Tuning a minibinder against a RidA family protein

The target is a RidA family protein from Microbacteriaceae, and the binder is an 87-residue minibinder.

Target sequence: MTTRATLVPQPKGPYATTRRVGDVLYLSGQGSIDVATGDAVLDDIGAQTRRTLENVEALLASEGFALEDLAQIVCFLTDMDEWPAMNEAYAAYLSDRAHPVRTAVEVSRLPFGISVEMSCIAHRPAARG

Starting binder: GEAEILVFFDKDGNLVYKAGGDYLNEDDEDLLEIIKIALKAAKASKKDSIVFPVQEEDGNLLEVEYKKDKNGDVAIRIKLLKKKKSQ

Predicted complex (target, then binder):
Amino acid sequence: MTTRATLVPQPKGPYATTRRVGDVLYLSGQGSIDVATGDAVLDDIGAQTRRTLENVEALLASEGFALEDLAQIVCFLTDMDEWPAMNEAYAAYLSDRAHPVRTAVEVSRLPFGISVEMSCIAHRPAARG
Amino acid sequence: GEAEILVFFDKDGNLVYKAGGDYLNEDDEDLLEIIKIALKAAKASKKDSIVFPVQEEDGNLLEVEYKKDKNGDVAIRIKLLKKKKSQ
């Protein structure tokens, strides 16, 4: 993909990918899905985390939001031992652009065999924009 | 309508057929790149059919669909869903 276009994630089931209520945007749980192929990226946790955040950013952009608008992220991991590597990729991706509150929990399984999923809420103040 | 194209490739990646409206011209680098991405994805995907939106930087929103048959031939449809806003 060139810098001139962004592929937008689609739902994998009977739900909306985003729901906007006033200044608040709710995102469906995002994983490491390649948008164009529809297949899960099942590489290491760092690669999955980067792809997951790319998908989150694309959904935000499709609604006129940006990473800086992220208010809350809940991270679901299938293996908490991978938390340090996930956290490294997460920190590198968000850098100084976003500082949402965050919770991380271990779960038994996630859809499509992925190792990480993120549930996000964003809030866009009227002054930005 | 005229804001839609259909492109067919055979299993070897050769362009077989192209039809579409005036929105889509052969010099549009973004459109050609989107077609290339869709064709590559169709060949790599485990799925026979995928639909996804593409948000262009100029504000246009496109719908891209590809379908792959048992022979490996690929049909790609690109439809303009929303034009960029005047401003």

The site takes in the target's N-terminal stretch from T3 to K12, including the strand T6 to V8, along with the loop V35 to D39 and the helical residues A61 and S62. The binder's third strand pairs with that target strand, while its first helix and the loop after it meet the target loop.

However believable they seem, all the structures and binding effects here are computed, not measured. Each mutant is compared with the baseline, the best design so far. Mutations always refer to the binder.

1. Q: Would V54->I be considered an affinity-maturing change? A: No, it is predicted to erode affinity. In the binder's third strand, V54 rests against target L7, and with isoleucine the complex can no longer be modelled reliably. The side chain stays hydrophobic and gains only one carbon, which suggests there is little spare room. The baseline stands.

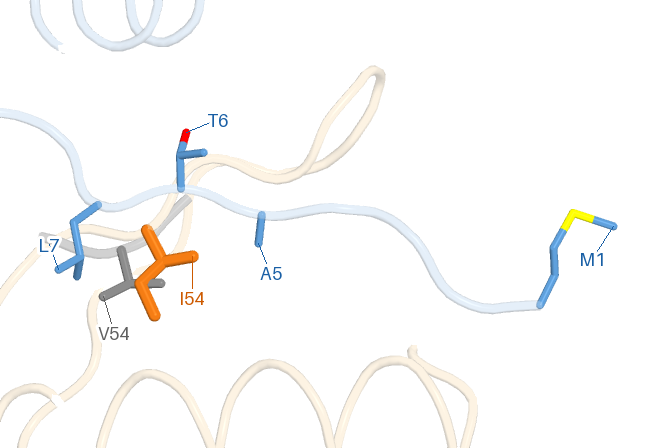
V54->I near target A5, T6 and L7, with the old side chain gray, the new one orange and target residues blue. In every panel, a dashed line is a polar contact in that particular model; the text goes by what most predictions agree on, which may be fewer bonds.

2. Q: How's binding affected by F52->I/E56->W? A: Negatively, by prediction. Both positions lie in the third strand: F52 nestles against target L7, V35 and A36, while E56 only grazes R4 and A5. The mutant has no dependable binding arrangement. Isoleucine may cover that hydrophobic patch less well than a ring, but the bulky tryptophan could also be responsible. Neither is kept.

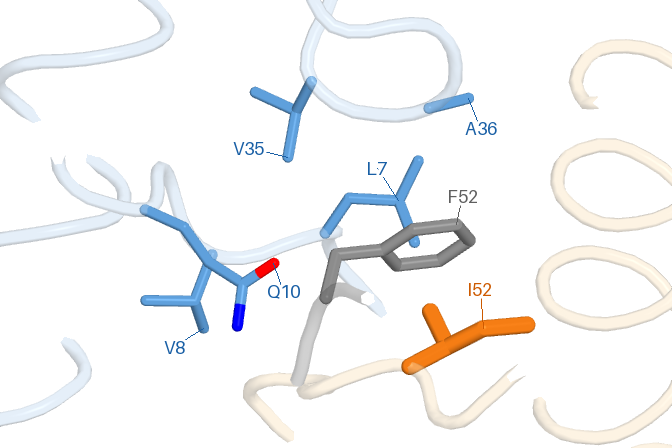
F52->I beside target L7, V35 and A36.

3. Q: Would S45->Y/V54->W hurt how this binder sticks to the target? A: Yes, it's predicted to hurt. Binder loop residue S45 sits against target T37 and hydrogen-bonds to its backbone, and V54 touches L7. With large aromatics at both positions, the binder's placement becomes uncertain. Crowding is plausible at either, and the pair is dropped.

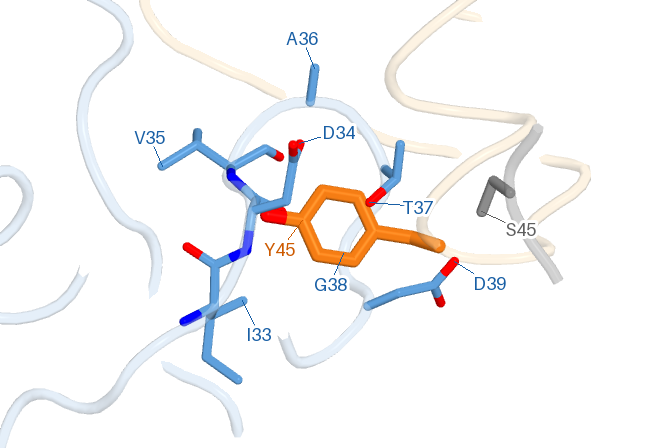
S45->Y overlaid on the baseline's pose, by target T37, G38 and D39.

4. Q: In which direction does V51->K/P53->N shift affinity? A: Upward; predicted affinity rises. In the third strand, N53 keeps the backbone hydrogen bond that proline makes with target V8. It gives up packing on V8 but adds a hydrogen bond to Q10, a natural partner for an amide. K51, like the valine, only brushes Q10, and V54 loses its contact with L7. The new bond may explain the gain, though neither mutation is tested alone. Both enter the baseline.

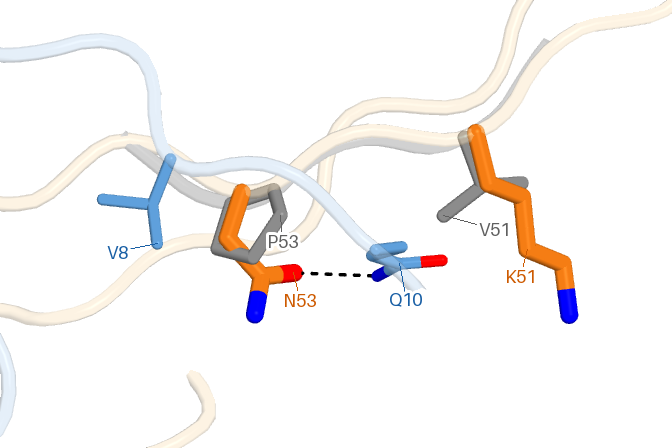
V51->K/P53->N with target V8 and Q10.

5. Q: Would F52->W/E57->A count as affinity maturation? A: No, predicted affinity erodes sharply. In the baseline, F52 covers target L7, V35 and A36, and binder loop residue E57 pairs its backbone with target R4. The mutant yields no trustworthy complex. Alanine can still make backbone bonds, so suspicion falls on the larger ring, without proof. Both are discarded.

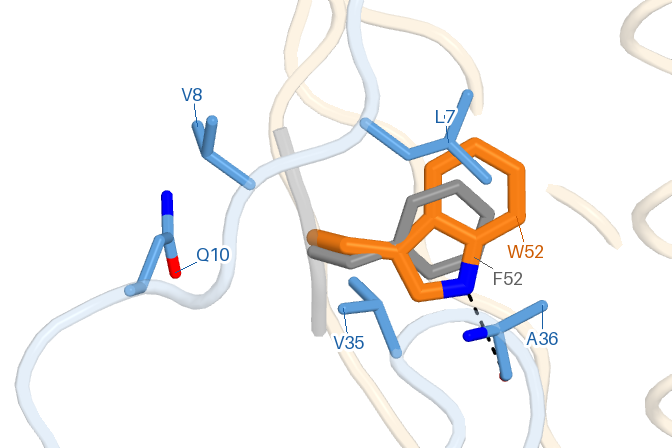
F52->W facing target L7, V35 and A36.

6. Q: How does binding respond to I50->N? A: Positively, the prediction says. In the third strand, I50 simply leans on target T37. Asparagine keeps that contact and hydrogen-bonds to the backbone of V35 and A36, so a small amide seems well suited to this loop's exposed peptide groups. Binder Y66 also gains a bond to the T37 backbone, and K51 settles against Q10. Meanwhile, binder K47 loses its bond to G38 and its salt bridge with D39, and binder D30 leaves T3. N50 is carried forward.

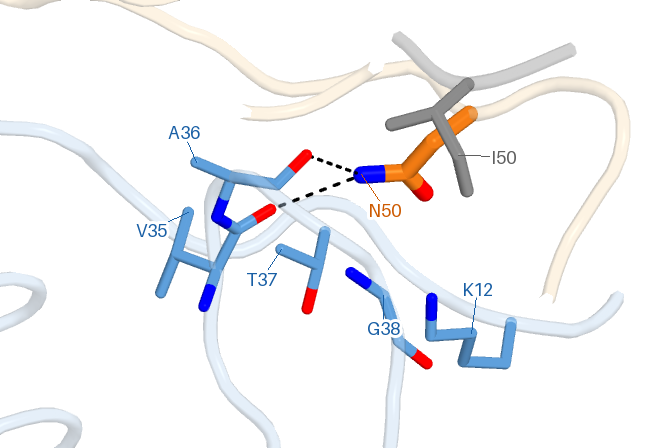
I50->N alongside target V35, A36 and T37.

7. Q: Would S45->H/E56->H weaken the binder's hold? A: Yes, it's predicted to hurt badly. S45 bonds to the backbone of target T37, whereas E56 hardly reaches R4 and A5. The double histidine mutant finds no convincing position on the target. Replacing the closely engaged serine looks the likelier cause, but the mutations cannot be separated here. The baseline is unchanged.

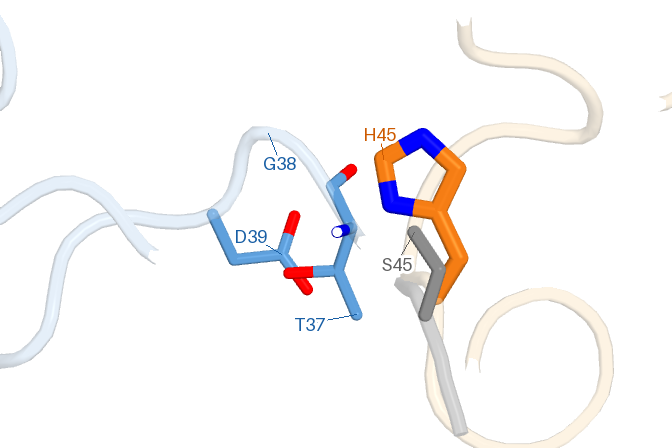
S45->H next to target T37, G38 and D39.

8. Q: Which way does E57->D move affinity? A: Neither way; predicted affinity is about unchanged. E57 meets target R4 through packing, a backbone hydrogen bond and a salt bridge. The shorter aspartate keeps only the packing, while binder D30 picks up a salt bridge with R4. That exchange may compensate, or these bonds may matter little. Glutamate stays.

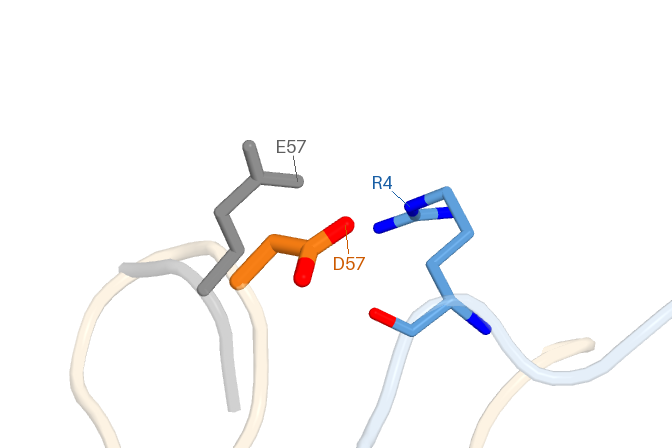
E57->D with target R4.

9. Q: Would F52->N be an affinity-maturing mutation? A: No, it is expected to erode affinity severely. The ring that spans target L7, V35 and A36 gives way to a small polar group, and no reliable complex emerges. This single mutation shows that position 52 matters in its own right, probably because it buries that nonpolar surface. F52 remains.

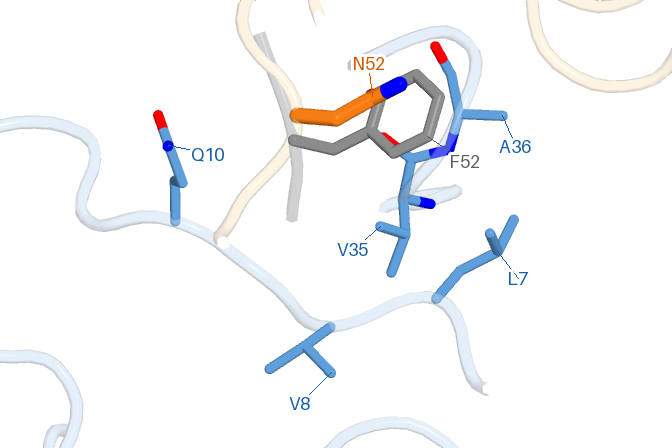
F52->N superimposed on the baseline's pose, near target L7, V35 and A36.

10. Q: How's binding affected by K47->L? A: Positively, in the model. Lysine and leucine at this binder loop position both lie against target G38, so the contacts don't explain the gain. K47 has already lost its salt bridge, and in the starting design it sits near the like-charged target K12, so shedding the charge may help. L47 joins the baseline.

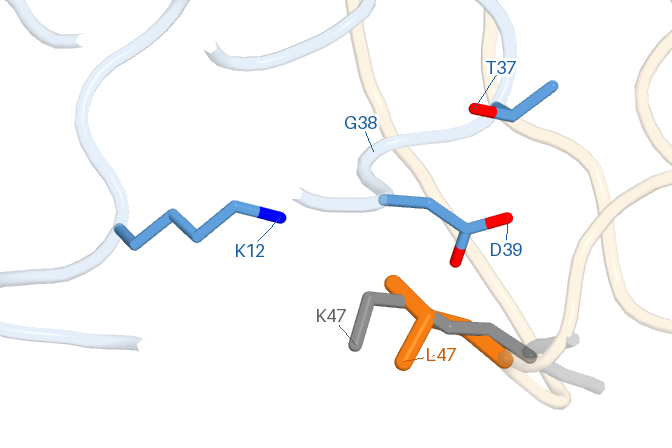
K47->L among target K12, G38 and D39.

11. Q: Would E57->A hurt how the binder sticks? A: No, the prediction shows no real effect. In this baseline E57 only skims target T3 and R4, and alanine makes a backbone hydrogen bond with R4. The acidic side chain appears dispensable, which points to F52->W as the problem in mutant 5, although the baseline has since changed. A57 is not adopted.

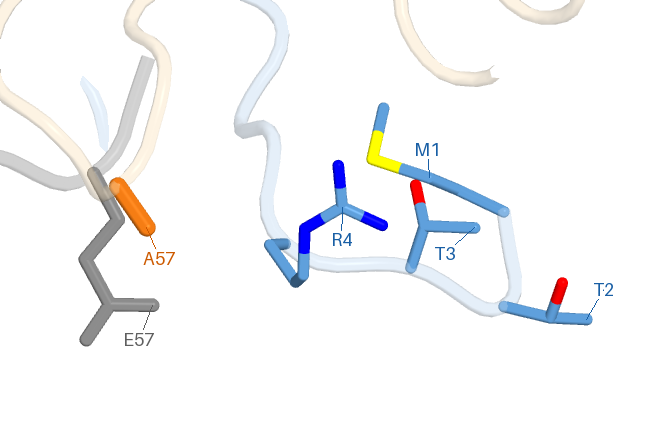
E57->A close to target T3 and R4.

12. Q: In which direction does S45->R shift affinity? A: Downward; predicted affinity drops steeply. Serine fits against target T37 and bonds to its backbone, but with arginine the binder cannot be placed with any certainty. Together with the tyrosine and histidine mutants, this suggests a tight spot that suits a small hydroxyl side chain. S45 is retained.

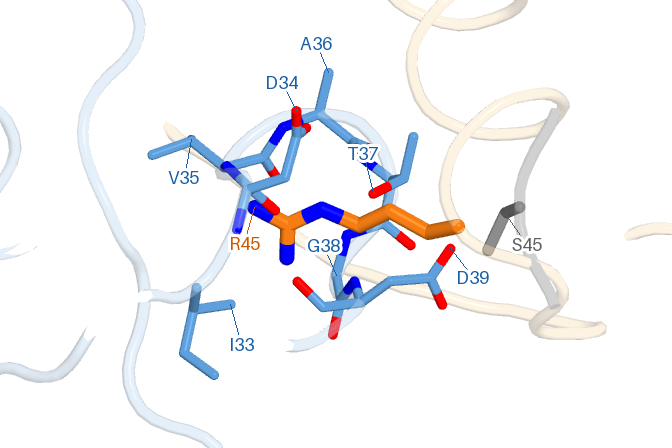
S45->R laid onto the baseline's pose, along the target loop from V35 to D39.

13. Q: Would Q55->L be considered affinity-maturing? A: Yes, it is predicted to mature affinity. Position 55, in the third strand, pairs its backbone with target T6. Leucine preserves that bond and also reaches A61 on the target helix. A nonpolar side chain against alanine's methyl group plausibly extends the buried surface. The mutant becomes the baseline.

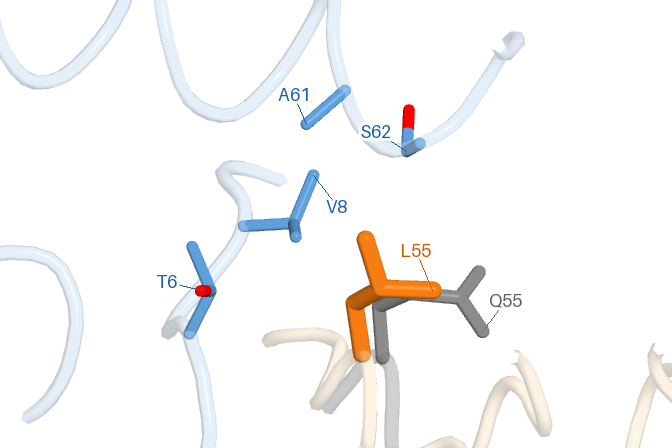
Q55->L with target T6, V8, A61 and S62.

14. Q: What does K82->R do to binding? A: Not much, by prediction. K82, in the binder's fifth strand, has no lasting contact with the target. Arginine reaches the backbone of target S62 and hydrogen-bonds to it, but such a peripheral bond may be worth little more than one to water. Lysine stays.

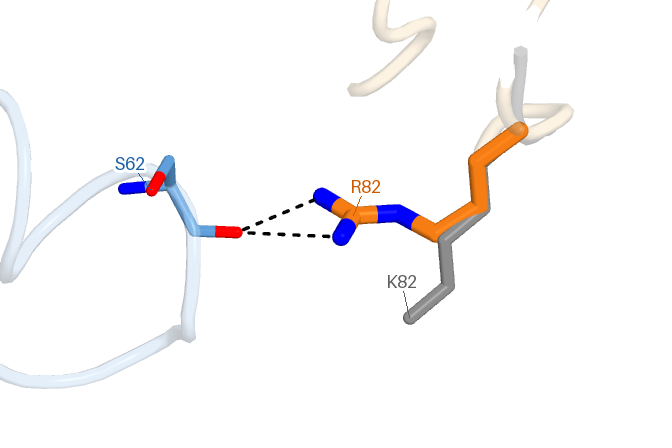
K82->R and target S62.

15. Q: Would A3->P loosen the binder's grip? A: No, no real effect is expected. Neither alanine nor proline in this N-terminal binder loop makes steady contact with the target, so stiffening it presumably leaves the interface alone. The baseline keeps A3.

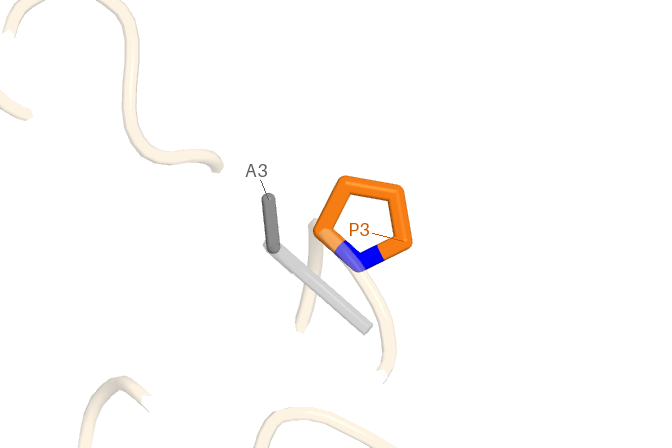
A3->P, with no target residue near enough to draw.

16. Q: Which way does E57->P push affinity? A: Neither way; predicted affinity holds about level. Here E57 lies against target R4 and forms a salt bridge with it, and proline keeps only the packing. As with aspartate and alanine, the salt bridge seems to contribute little. The mutation is set aside.

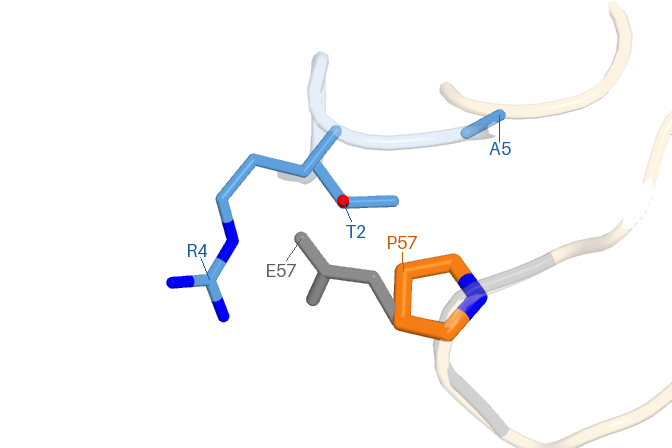
E57->P near target T2, R4 and A5.

17. Q: Would F52->E count as an affinity-maturing change? A: No, predicted affinity erodes heavily. A carboxylate replaces the ring lying on target L7, V35 and A36, and no credible complex is modelled. Burying a charge on nonpolar surface is costly, and the F52 mutants together suggest that both shape and hydrophobicity count. The baseline stands.

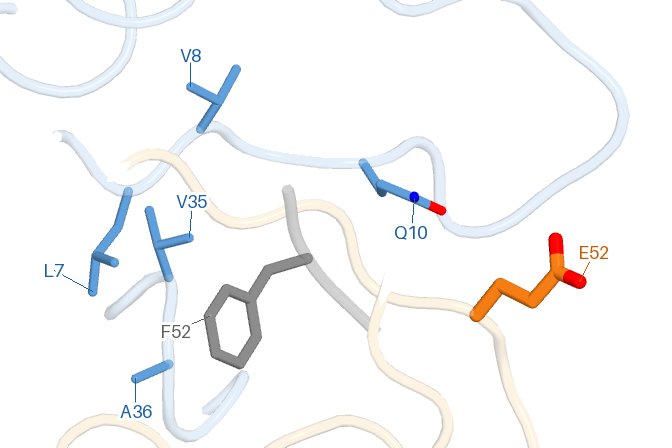
F52->E overlaid on the baseline's pose, by target L7, V35 and A36.

The best design is mutant 13, which carries K47->L/I50->N/V51->K/P53->N/Q55->L. It is predicted to bind far better than the start, and its interface is modelled with confidence.

Final binder: GEAEILVFFDKDGNLVYKAGGDYLNEDDEDLLEIIKIALKAAKASKLDSNKFNVLEEDGNLLEVEYKKDKNGDVAIRIKLLKKKKSQ

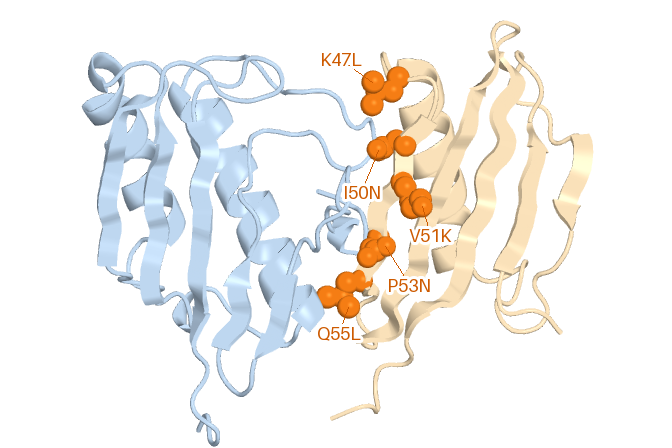
The whole final complex, with the target pale blue, the binder pale orange and side chains that differ from the start as orange spheres.

For this target, the predictions favor a binder strand that pairs through positions 53 and 55 with target V8 and T6, with phenylalanine at 52 covering L7, V35 and A36. The target loop is best met by small polar side chains that bond to its backbone, serine at 45 and asparagine at 50, supported by binder Y66. Leucine is favored at 55, against target A61, and at 47, against G38. Asparagine at 53 and lysine at 51, both facing target Q10, are favored as a pair.

The predictions argue against replacing F52 or enlarging S45 or V54. They are largely indifferent to the mutations tried at binder positions 3, 57 and 82, where gaining or losing a peripheral polar bond, or stiffening a loop, makes little computed difference.